User: The target is intraflagellar transport protein 25 homolog: MTDSSFSSLDAKVVLASSSDESHPPENIVDGNINTFWMSTGMFPQEFIIRFPEPTTISALTVDSYNVKKLKIEKNISQSASQFESVTEKEFESTEGHLQTNAISLNPGSATHLRFIITSGYDHFVSVHKVSIKK

The starting binder is a nanobody: QWQLVESGGGLVQAGGSLRLSCTASGFTLSNYFNGWYRQTAGNEREWVAFIMINGRIIYADSVKGRFTISRDNAKNTVYLQMNSLKPEDTAVYYCATKKDIFTSKYSWGQGTPVTVSS

Structure prediction before any mutation:
């Protein structure tokens, strides 16, 4: 149970830029690949995950559809009013198939991670699961 | 095979209204995601309004409160009622259907031009 594989997220989604009632943002952190958050607005689309305690994160995995460009930021301060860029990645098109993208980070502590989807392969994107490696 | 045929476009004065229709053949519209896109010259098609399989409707911010999408399952037809039209609404309007929310591939109609004169 303590191997190097990604673990389920002990966190909450505290902000999402858009939401469909049948596919709410809480599905990002429920550990179930079959549930998802679906965006319903224009790009950019974003969500923020809050951890219960300051958390060191060396990598994360994003399971999604139709995401093209993703920017990840972390909070600078306790209040999570300011964020700094951590990484930016372009996902490959998988047309109708789940995108699974592992993203290595420089180890650092955060209480909040902000995910900004700046573009997609379709106007509707979905995020099914975010997993972290501490 | 799957076909979508739009109608109802034309010339209208600013502040006026038009109703677009899109009739499907070869498949049942209510089993899929249906919507309307529009395109001006030199630009990419932009999303306008969409009906999800569960019947839930979403609109682009630029048309909320002015446009209404609806579907008549008995006629296998989706409509776009466009009210309070502005010159900025001038475009070719396309009916579109996608098989599921996850694909980026659409079935398109041929388009119906709408011109809103000032």

Where do they meet?

Expert: At a site made mostly of loops, where target Phe36, Met38, Tyr65 and Phe124 offer hydrophobic surface and target Asp20, Glu21, Glu95 and Asp122 offer negative charge. The binder mainly uses its CDR2 and CDR3 loops. Numbering is sequential along each chain, not by an antibody scheme. All structures and outcomes here are computed, not measured.

User: Binder Asn54 grazes target Ser22, Ile101 lies against target Met38 and Phe124, and Thr103 hydrogen-bonds to target Glu95. How does a mutant with Asn54 to Asp, Ile101 to Val and Thr103 to Val compare with the start?

Expert: Its predicted affinity falls short, so the start remains the running best. No reliable pose emerges, but valine plausibly offers less packing at 101 and cannot replace the hydroxyl at 103.

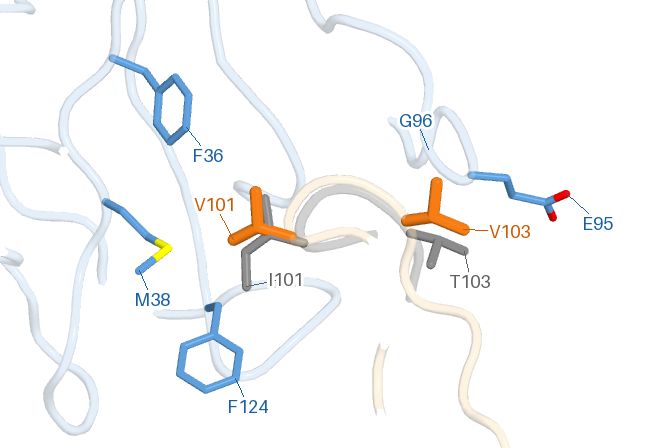
Ile101 to Val and Thr103 to Val near target Met38, Glu95 and Phe124, with old side chains gray, new ones orange and target residues blue. The close-ups each come from a single predicted structure, whose polar contacts are dashed; some don't hold up in repeat predictions, and the text doesn't count them.

User: Arg56 forms salt bridges with target Asp20 and Glu21, Phe102 nestles against target Phe36, Tyr65 and His128, and Tyr106 hydrogen-bonds to target Asp122. How would Arg56 to Tyr, Phe102 to Thr and Tyr106 to His change the interaction?

Expert: They would greatly weaken it, by prediction, leaving no dependable pose. Losing both a positive charge and the ring at 102 may explain this.

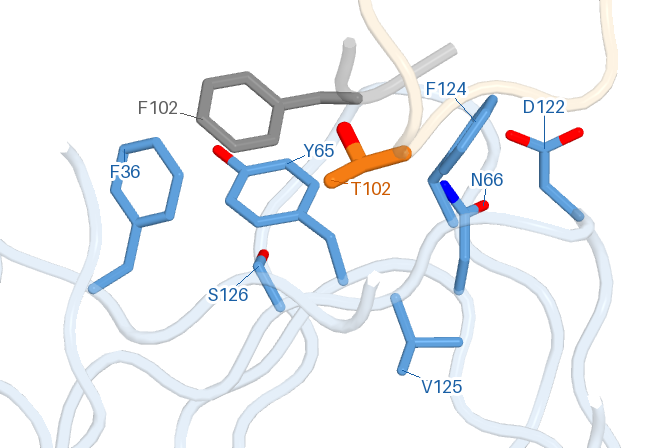
Phe102 to Thr, overlaid on the earlier pose, near target Phe36 and Tyr65.

User: Phe50 touches target Phe124, while Ser104 and Tyr106 hydrogen-bond to target Glu95 and Asp122 respectively. Do Phe50 to Ser, Ser104 to Ile and Tyr106 to Leu make a weaker binder?

Expert: Yes, much weaker in the prediction. The new contacts are uncertain, but neither hydrocarbon side chain can donate a hydrogen bond, and serine probably leaves target Phe124 less covered.

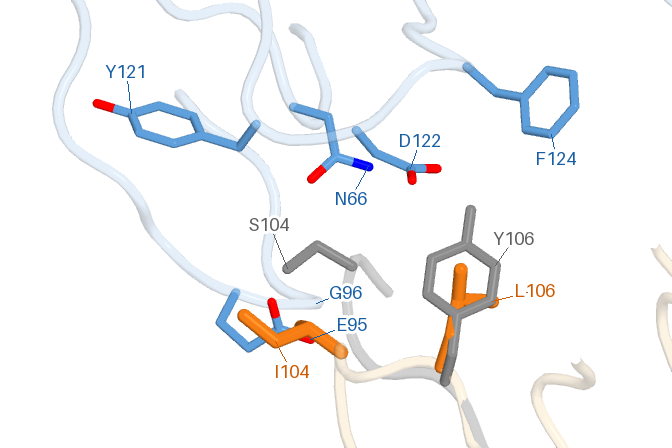
Ser104 to Ile and Tyr106 to Leu, overlaid on the earlier pose, near target Glu95 and Asp122.

User: What is the expected outcome of Ile101 to Leu and Phe102 to Gln, on the hydrophobic patch, with Tyr106 to Asn, beside target Asp122?

Expert: Probably sharply diminished binding. The pose is unresolved, though polar amides are likely poor substitutes for two broad rings.

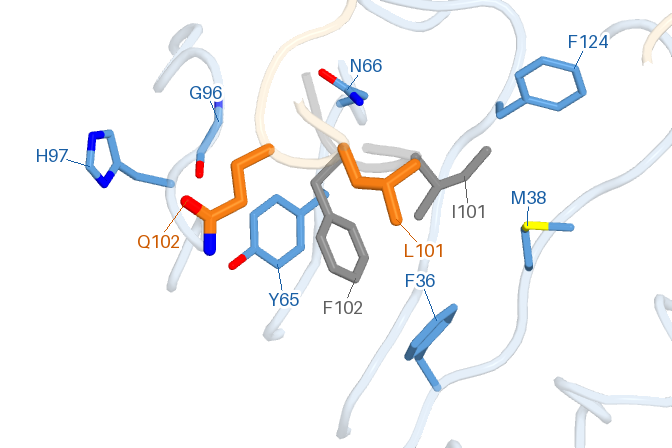
Phe102 to Gln and Ile101 to Leu, overlaid on the earlier pose, near target Phe36, Met38 and Tyr65.

User: Tell me whether affinity rises or falls with Arg56 to Val, removing the salt-bridging group, plus Ile101 to Val and Thr103 to Val again.

Expert: Predicted affinity falls steeply, with no trustworthy pose. The drop exceeds the first mutant's, suggesting that in this background valine at 56 costs more than aspartate at 54.

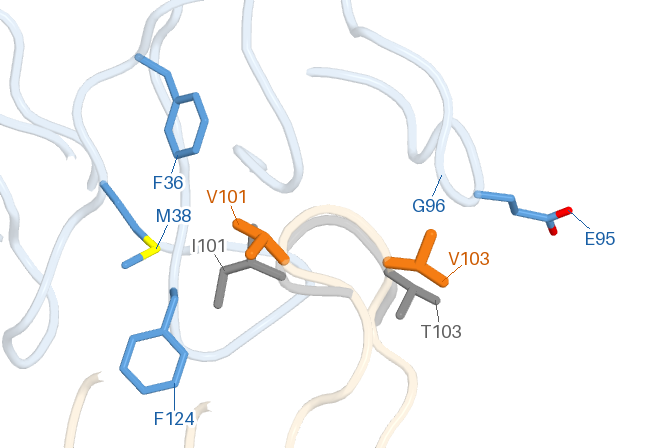
Ile101 to Val and Thr103 to Val near target Met38, Glu95 and Phe124.

User: Thr103 and Ser104 both hydrogen-bond to target Glu95. How do Thr103 to Arg and Ser104 to Tyr, with the salt-bridging Arg56 to Lys, compare with the running best?

Expert: They fall far short in predicted affinity. The binder's placement is unclear, but bulky replacements may not fit where two small hydroxyl side chains reach the acid.

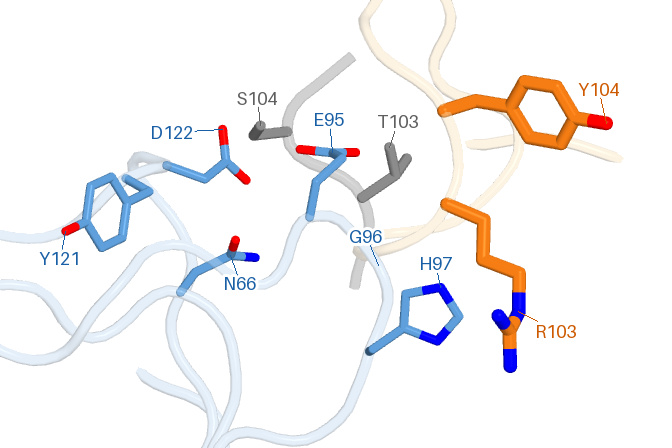
Ser104 to Tyr and Thr103 to Arg, overlaid on the earlier pose, near target Glu95.

User: Ser104 and Lys105 contact target Glu95, and Tyr106 contacts target Asp122. How would Ser104 to Asn, Lys105 to Arg and Tyr106 to Phe change the interaction?

Expert: They would be expected to weaken it severely, and no pose is convincing. Though conservative, these substitutions remove two hydroxyls that bond to acids, a likely cost.

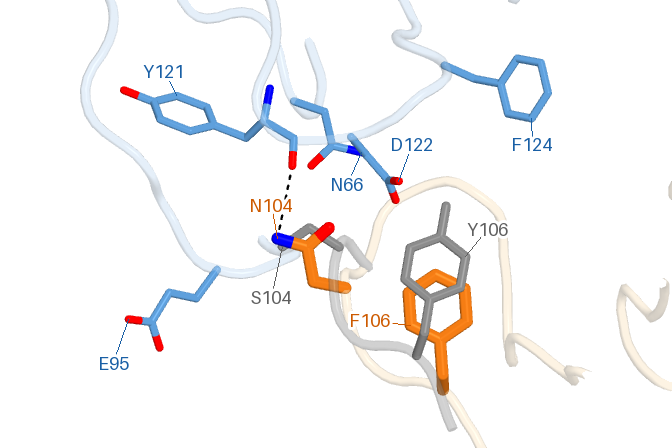
Ser104 to Asn and Tyr106 to Phe near target Glu95 and Asp122.

User: Phe50 and Ile101 share target Phe124, and Ser104 bonds to target Glu95. Do Phe50 to Leu, Ile101 to Glu and Ser104 to Gly weaken binding?

Expert: Yes, predicted binding is far weaker. With the pose unsettled, I can only infer that glutamate suits the hydrophobic patch poorly and glycine loosens the loop.

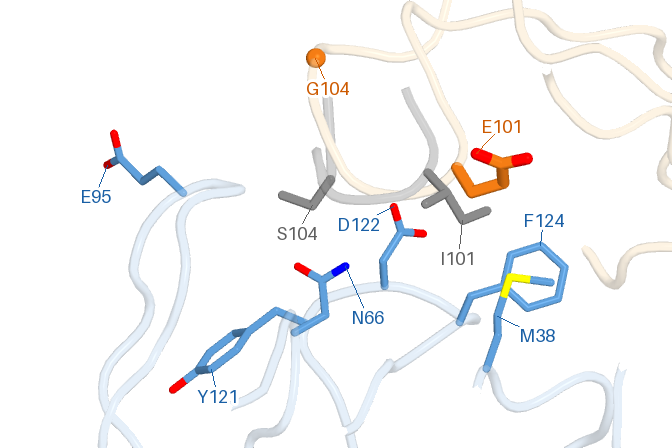
Ile101 to Glu and Ser104 to Gly near target Met38, Glu95 and Phe124.

User: Ile58 rests on target Phe124, and Lys105 on target Glu95. What is expected from Ile58 to Leu and Lys105 to Tyr?

Expert: Probably diminished binding. Leu58 meets target Thr40 instead, and Tyr105 only brushes target Glu95. The shifted packing and the loss of a positive charge beside an acid could both contribute.

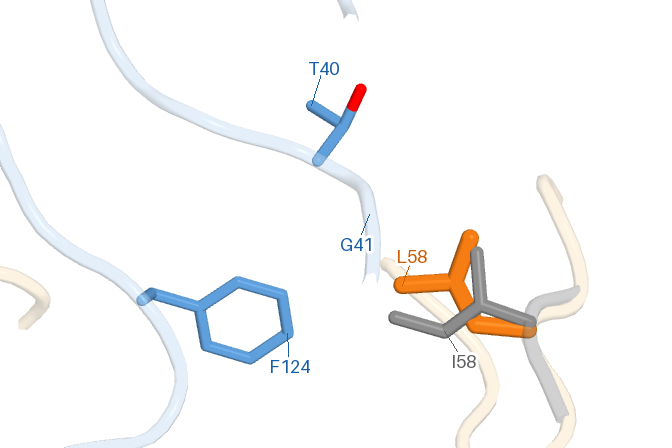
Ile58 to Leu near target Thr40 and Phe124, with the old binder overlaid on the new pose.

User: Met52 and Ile101 touch target Met38, and Arg56 pairs with target Asp20 and Glu21. Tell me whether Met52 to Leu, Arg56 to Lys and Ile101 to Tyr gain or lose affinity.

Expert: This mutant gains predicted affinity and becomes the running best, carrying all three forward. Tyr101 spreads across target His23, Phe36 and Met38. Lys56 leans on target Thr40, which Leu52 just reaches. The larger ring may outweigh the lost salt bridges, although its effect is not isolated.

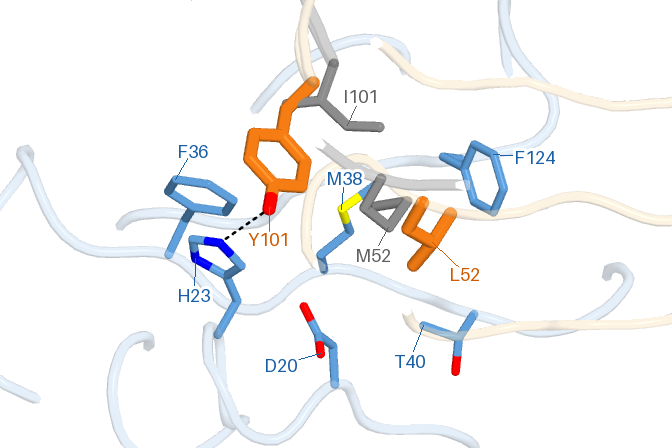
Ile101 to Tyr and Met52 to Leu near target His23, Phe36, Met38 and Thr40.

User: Phe102 still sits among the target's rings, and Tyr106 bonds to target Asp122. How do Phe102 to Ile and Tyr106 to Asn compare with the new running best?

Expert: They fall far short in the prediction, without a credible pose. Hydrophobicity alone may be insufficient at 102, or asparagine too short at 106.

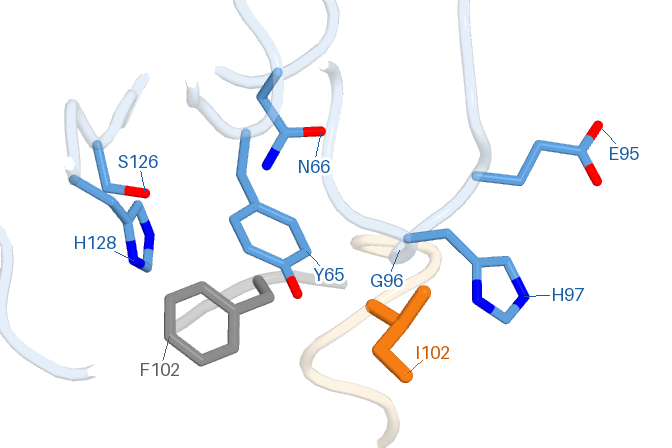
Phe102 to Ile, overlaid on the earlier pose, near target Tyr65 and His128.

User: Phe50, Tyr101 and Phe102 together cover target Phe124, Met38 and Phe36. How would Phe50 to His, Tyr101 to Ser and Phe102 to Met change the interaction?

Expert: They would weaken modelled binding greatly. The new contacts cannot be assigned, but reduced hydrophobic coverage is a plausible cause.

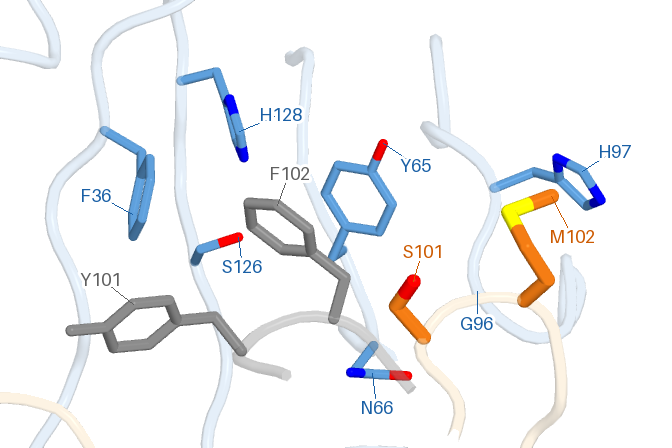
Tyr101 to Ser and Phe102 to Met, overlaid on the earlier pose, near target Phe36, Tyr65 and His128.

User: Phe33, in CDR1, skims target Met38, and Ile53 has no consistent contact. Do Phe33 to Val and Ile53 to Leu make a weaker binder?

Expert: No, a stronger one by prediction, and both join the running best. Val33, Lys98 and Tyr101 of the binder now press against target Phe124, while Tyr101 leaves target His23 and Phe36. Leu53 still has no steady partner. The smaller valine may let the binder close around target Phe124.

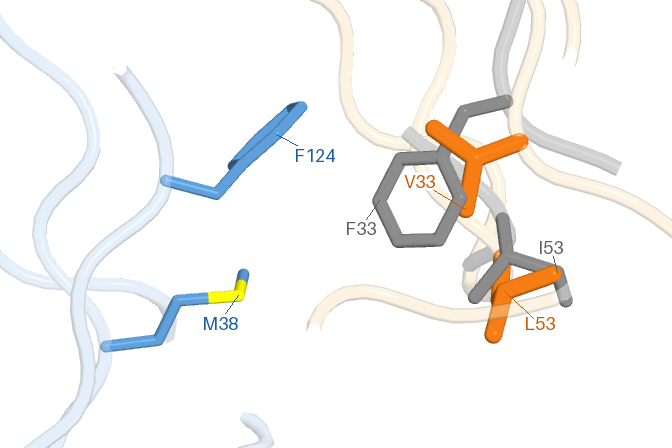
Phe33 to Val and Ile53 to Leu, with target Met38 and Phe124.

User: Leu52 now touches target Asp20 and Phe124, while Phe102 and Tyr106 keep their partners. What is expected from Leu52 to Ile, Phe102 to Gly and Tyr106 to Met?

Expert: Probably much poorer binding, with no well-defined pose. Glycine presumably leaves a gap beside the target's rings, and methionine lacks the hydroxyl for target Asp122.

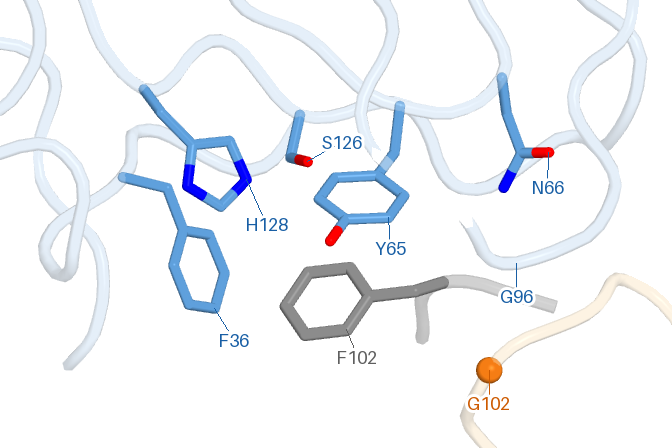
Phe102 to Gly, overlaid on the earlier pose, near target Phe36, Tyr65 and His128.

User: Leu29, Ile57 and Asp100, one in each CDR, make no lasting target contact. Tell me whether Leu29 to Phe, Ile57 to Leu and Asp100 to Asn gain or lose affinity.

Expert: They gain predicted affinity, and all three are kept. None of the new residues engages the target steadily, so contacts do not explain this. Removing a negative charge might help against an acidic site.

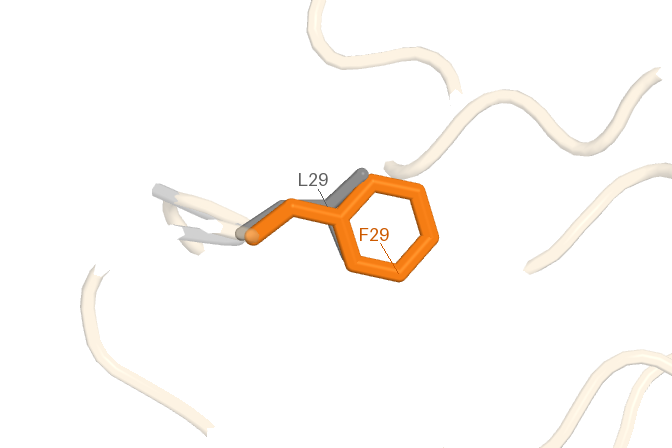
Leu29 to Phe, with no target residue close enough to draw.

User: Asn54 now hydrogen-bonds to target Asp20 and Ser22, Lys56 grazes target Ser19, Asp20 and Glu21, and Thr103 bonds to target Glu95. How do Asn54 to Asp, Lys56 to Ser and Thr103 to Val compare with the running best?

Expert: They fall far short in predicted affinity. Asp54 and Ser56 disengage, and Val103 touches target Glu95 without a hydrogen bond. Binder Trp47, Leu52 and Lys105 also lose their packing against target Gly41, Asp20 and Glu95 respectively. Repulsion between Asp54 and target Asp20 may compound the missing bonds.

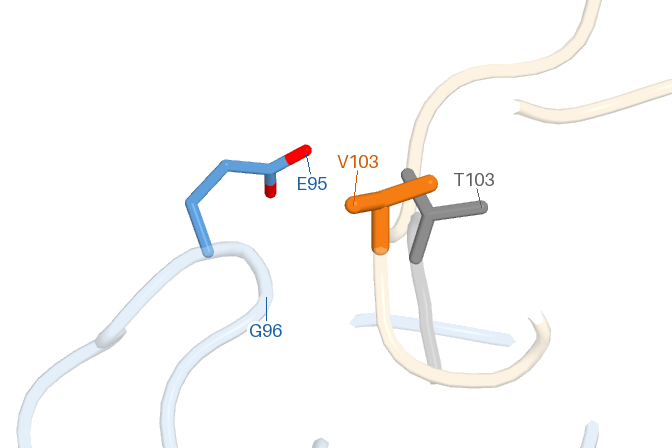
Thr103 to Val near target Glu95 and Gly96.

User: Which design is best overall?

Expert: The one combining Leu29 to Phe, Phe33 to Val, Met52 to Leu, Ile53 to Leu, Arg56 to Lys, Ile57 to Leu, Asp100 to Asn and Ile101 to Tyr. It has a confidently modelled interface and is predicted to bind far better than the start.

Its sequence is: QWQLVESGGGLVQAGGSLRLSCTASGFTFSNYVNGWYRQTAGNEREWVAFILLNGKLIYADSVKGRFTISRDNAKNTVYLQMNSLKPEDTAVYYCATKKNYFTSKYSWGQGTPVTVSS

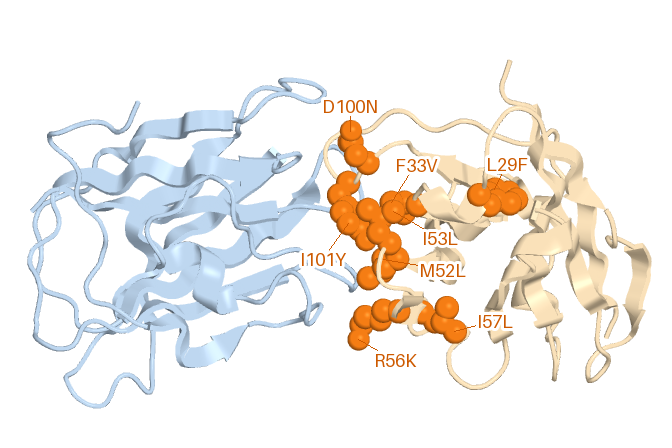
The final complex, target pale blue and binder pale orange, with side chains that differ from the start as orange spheres.

User: What does this target want from a binder?

Expert: The predictions favor hydrophobic packing around target Phe124, from binder Val33, Phe50, Leu52, Ile58 and Tyr101, and an aromatic Phe102 against target Phe36, Tyr65 and His128. Framework Tyr37 and Trp47 add contacts with target His123.

They also favor hydrogen-bond donors facing the acids: Asn54 for target Asp20, small Thr103 and Ser104 for target Glu95, and Tyr106 with the salt-bridging Lys98 for target Asp122. Salt bridges from position 56 appear dispensable.

Because the substitutions come in groups, individual preferences remain inferences. Still, the predictions disfavor every mutant that replaces binder Phe50, Phe102 or Tyr106, alters Thr103 or Ser104, or puts an acid at 54 or 101.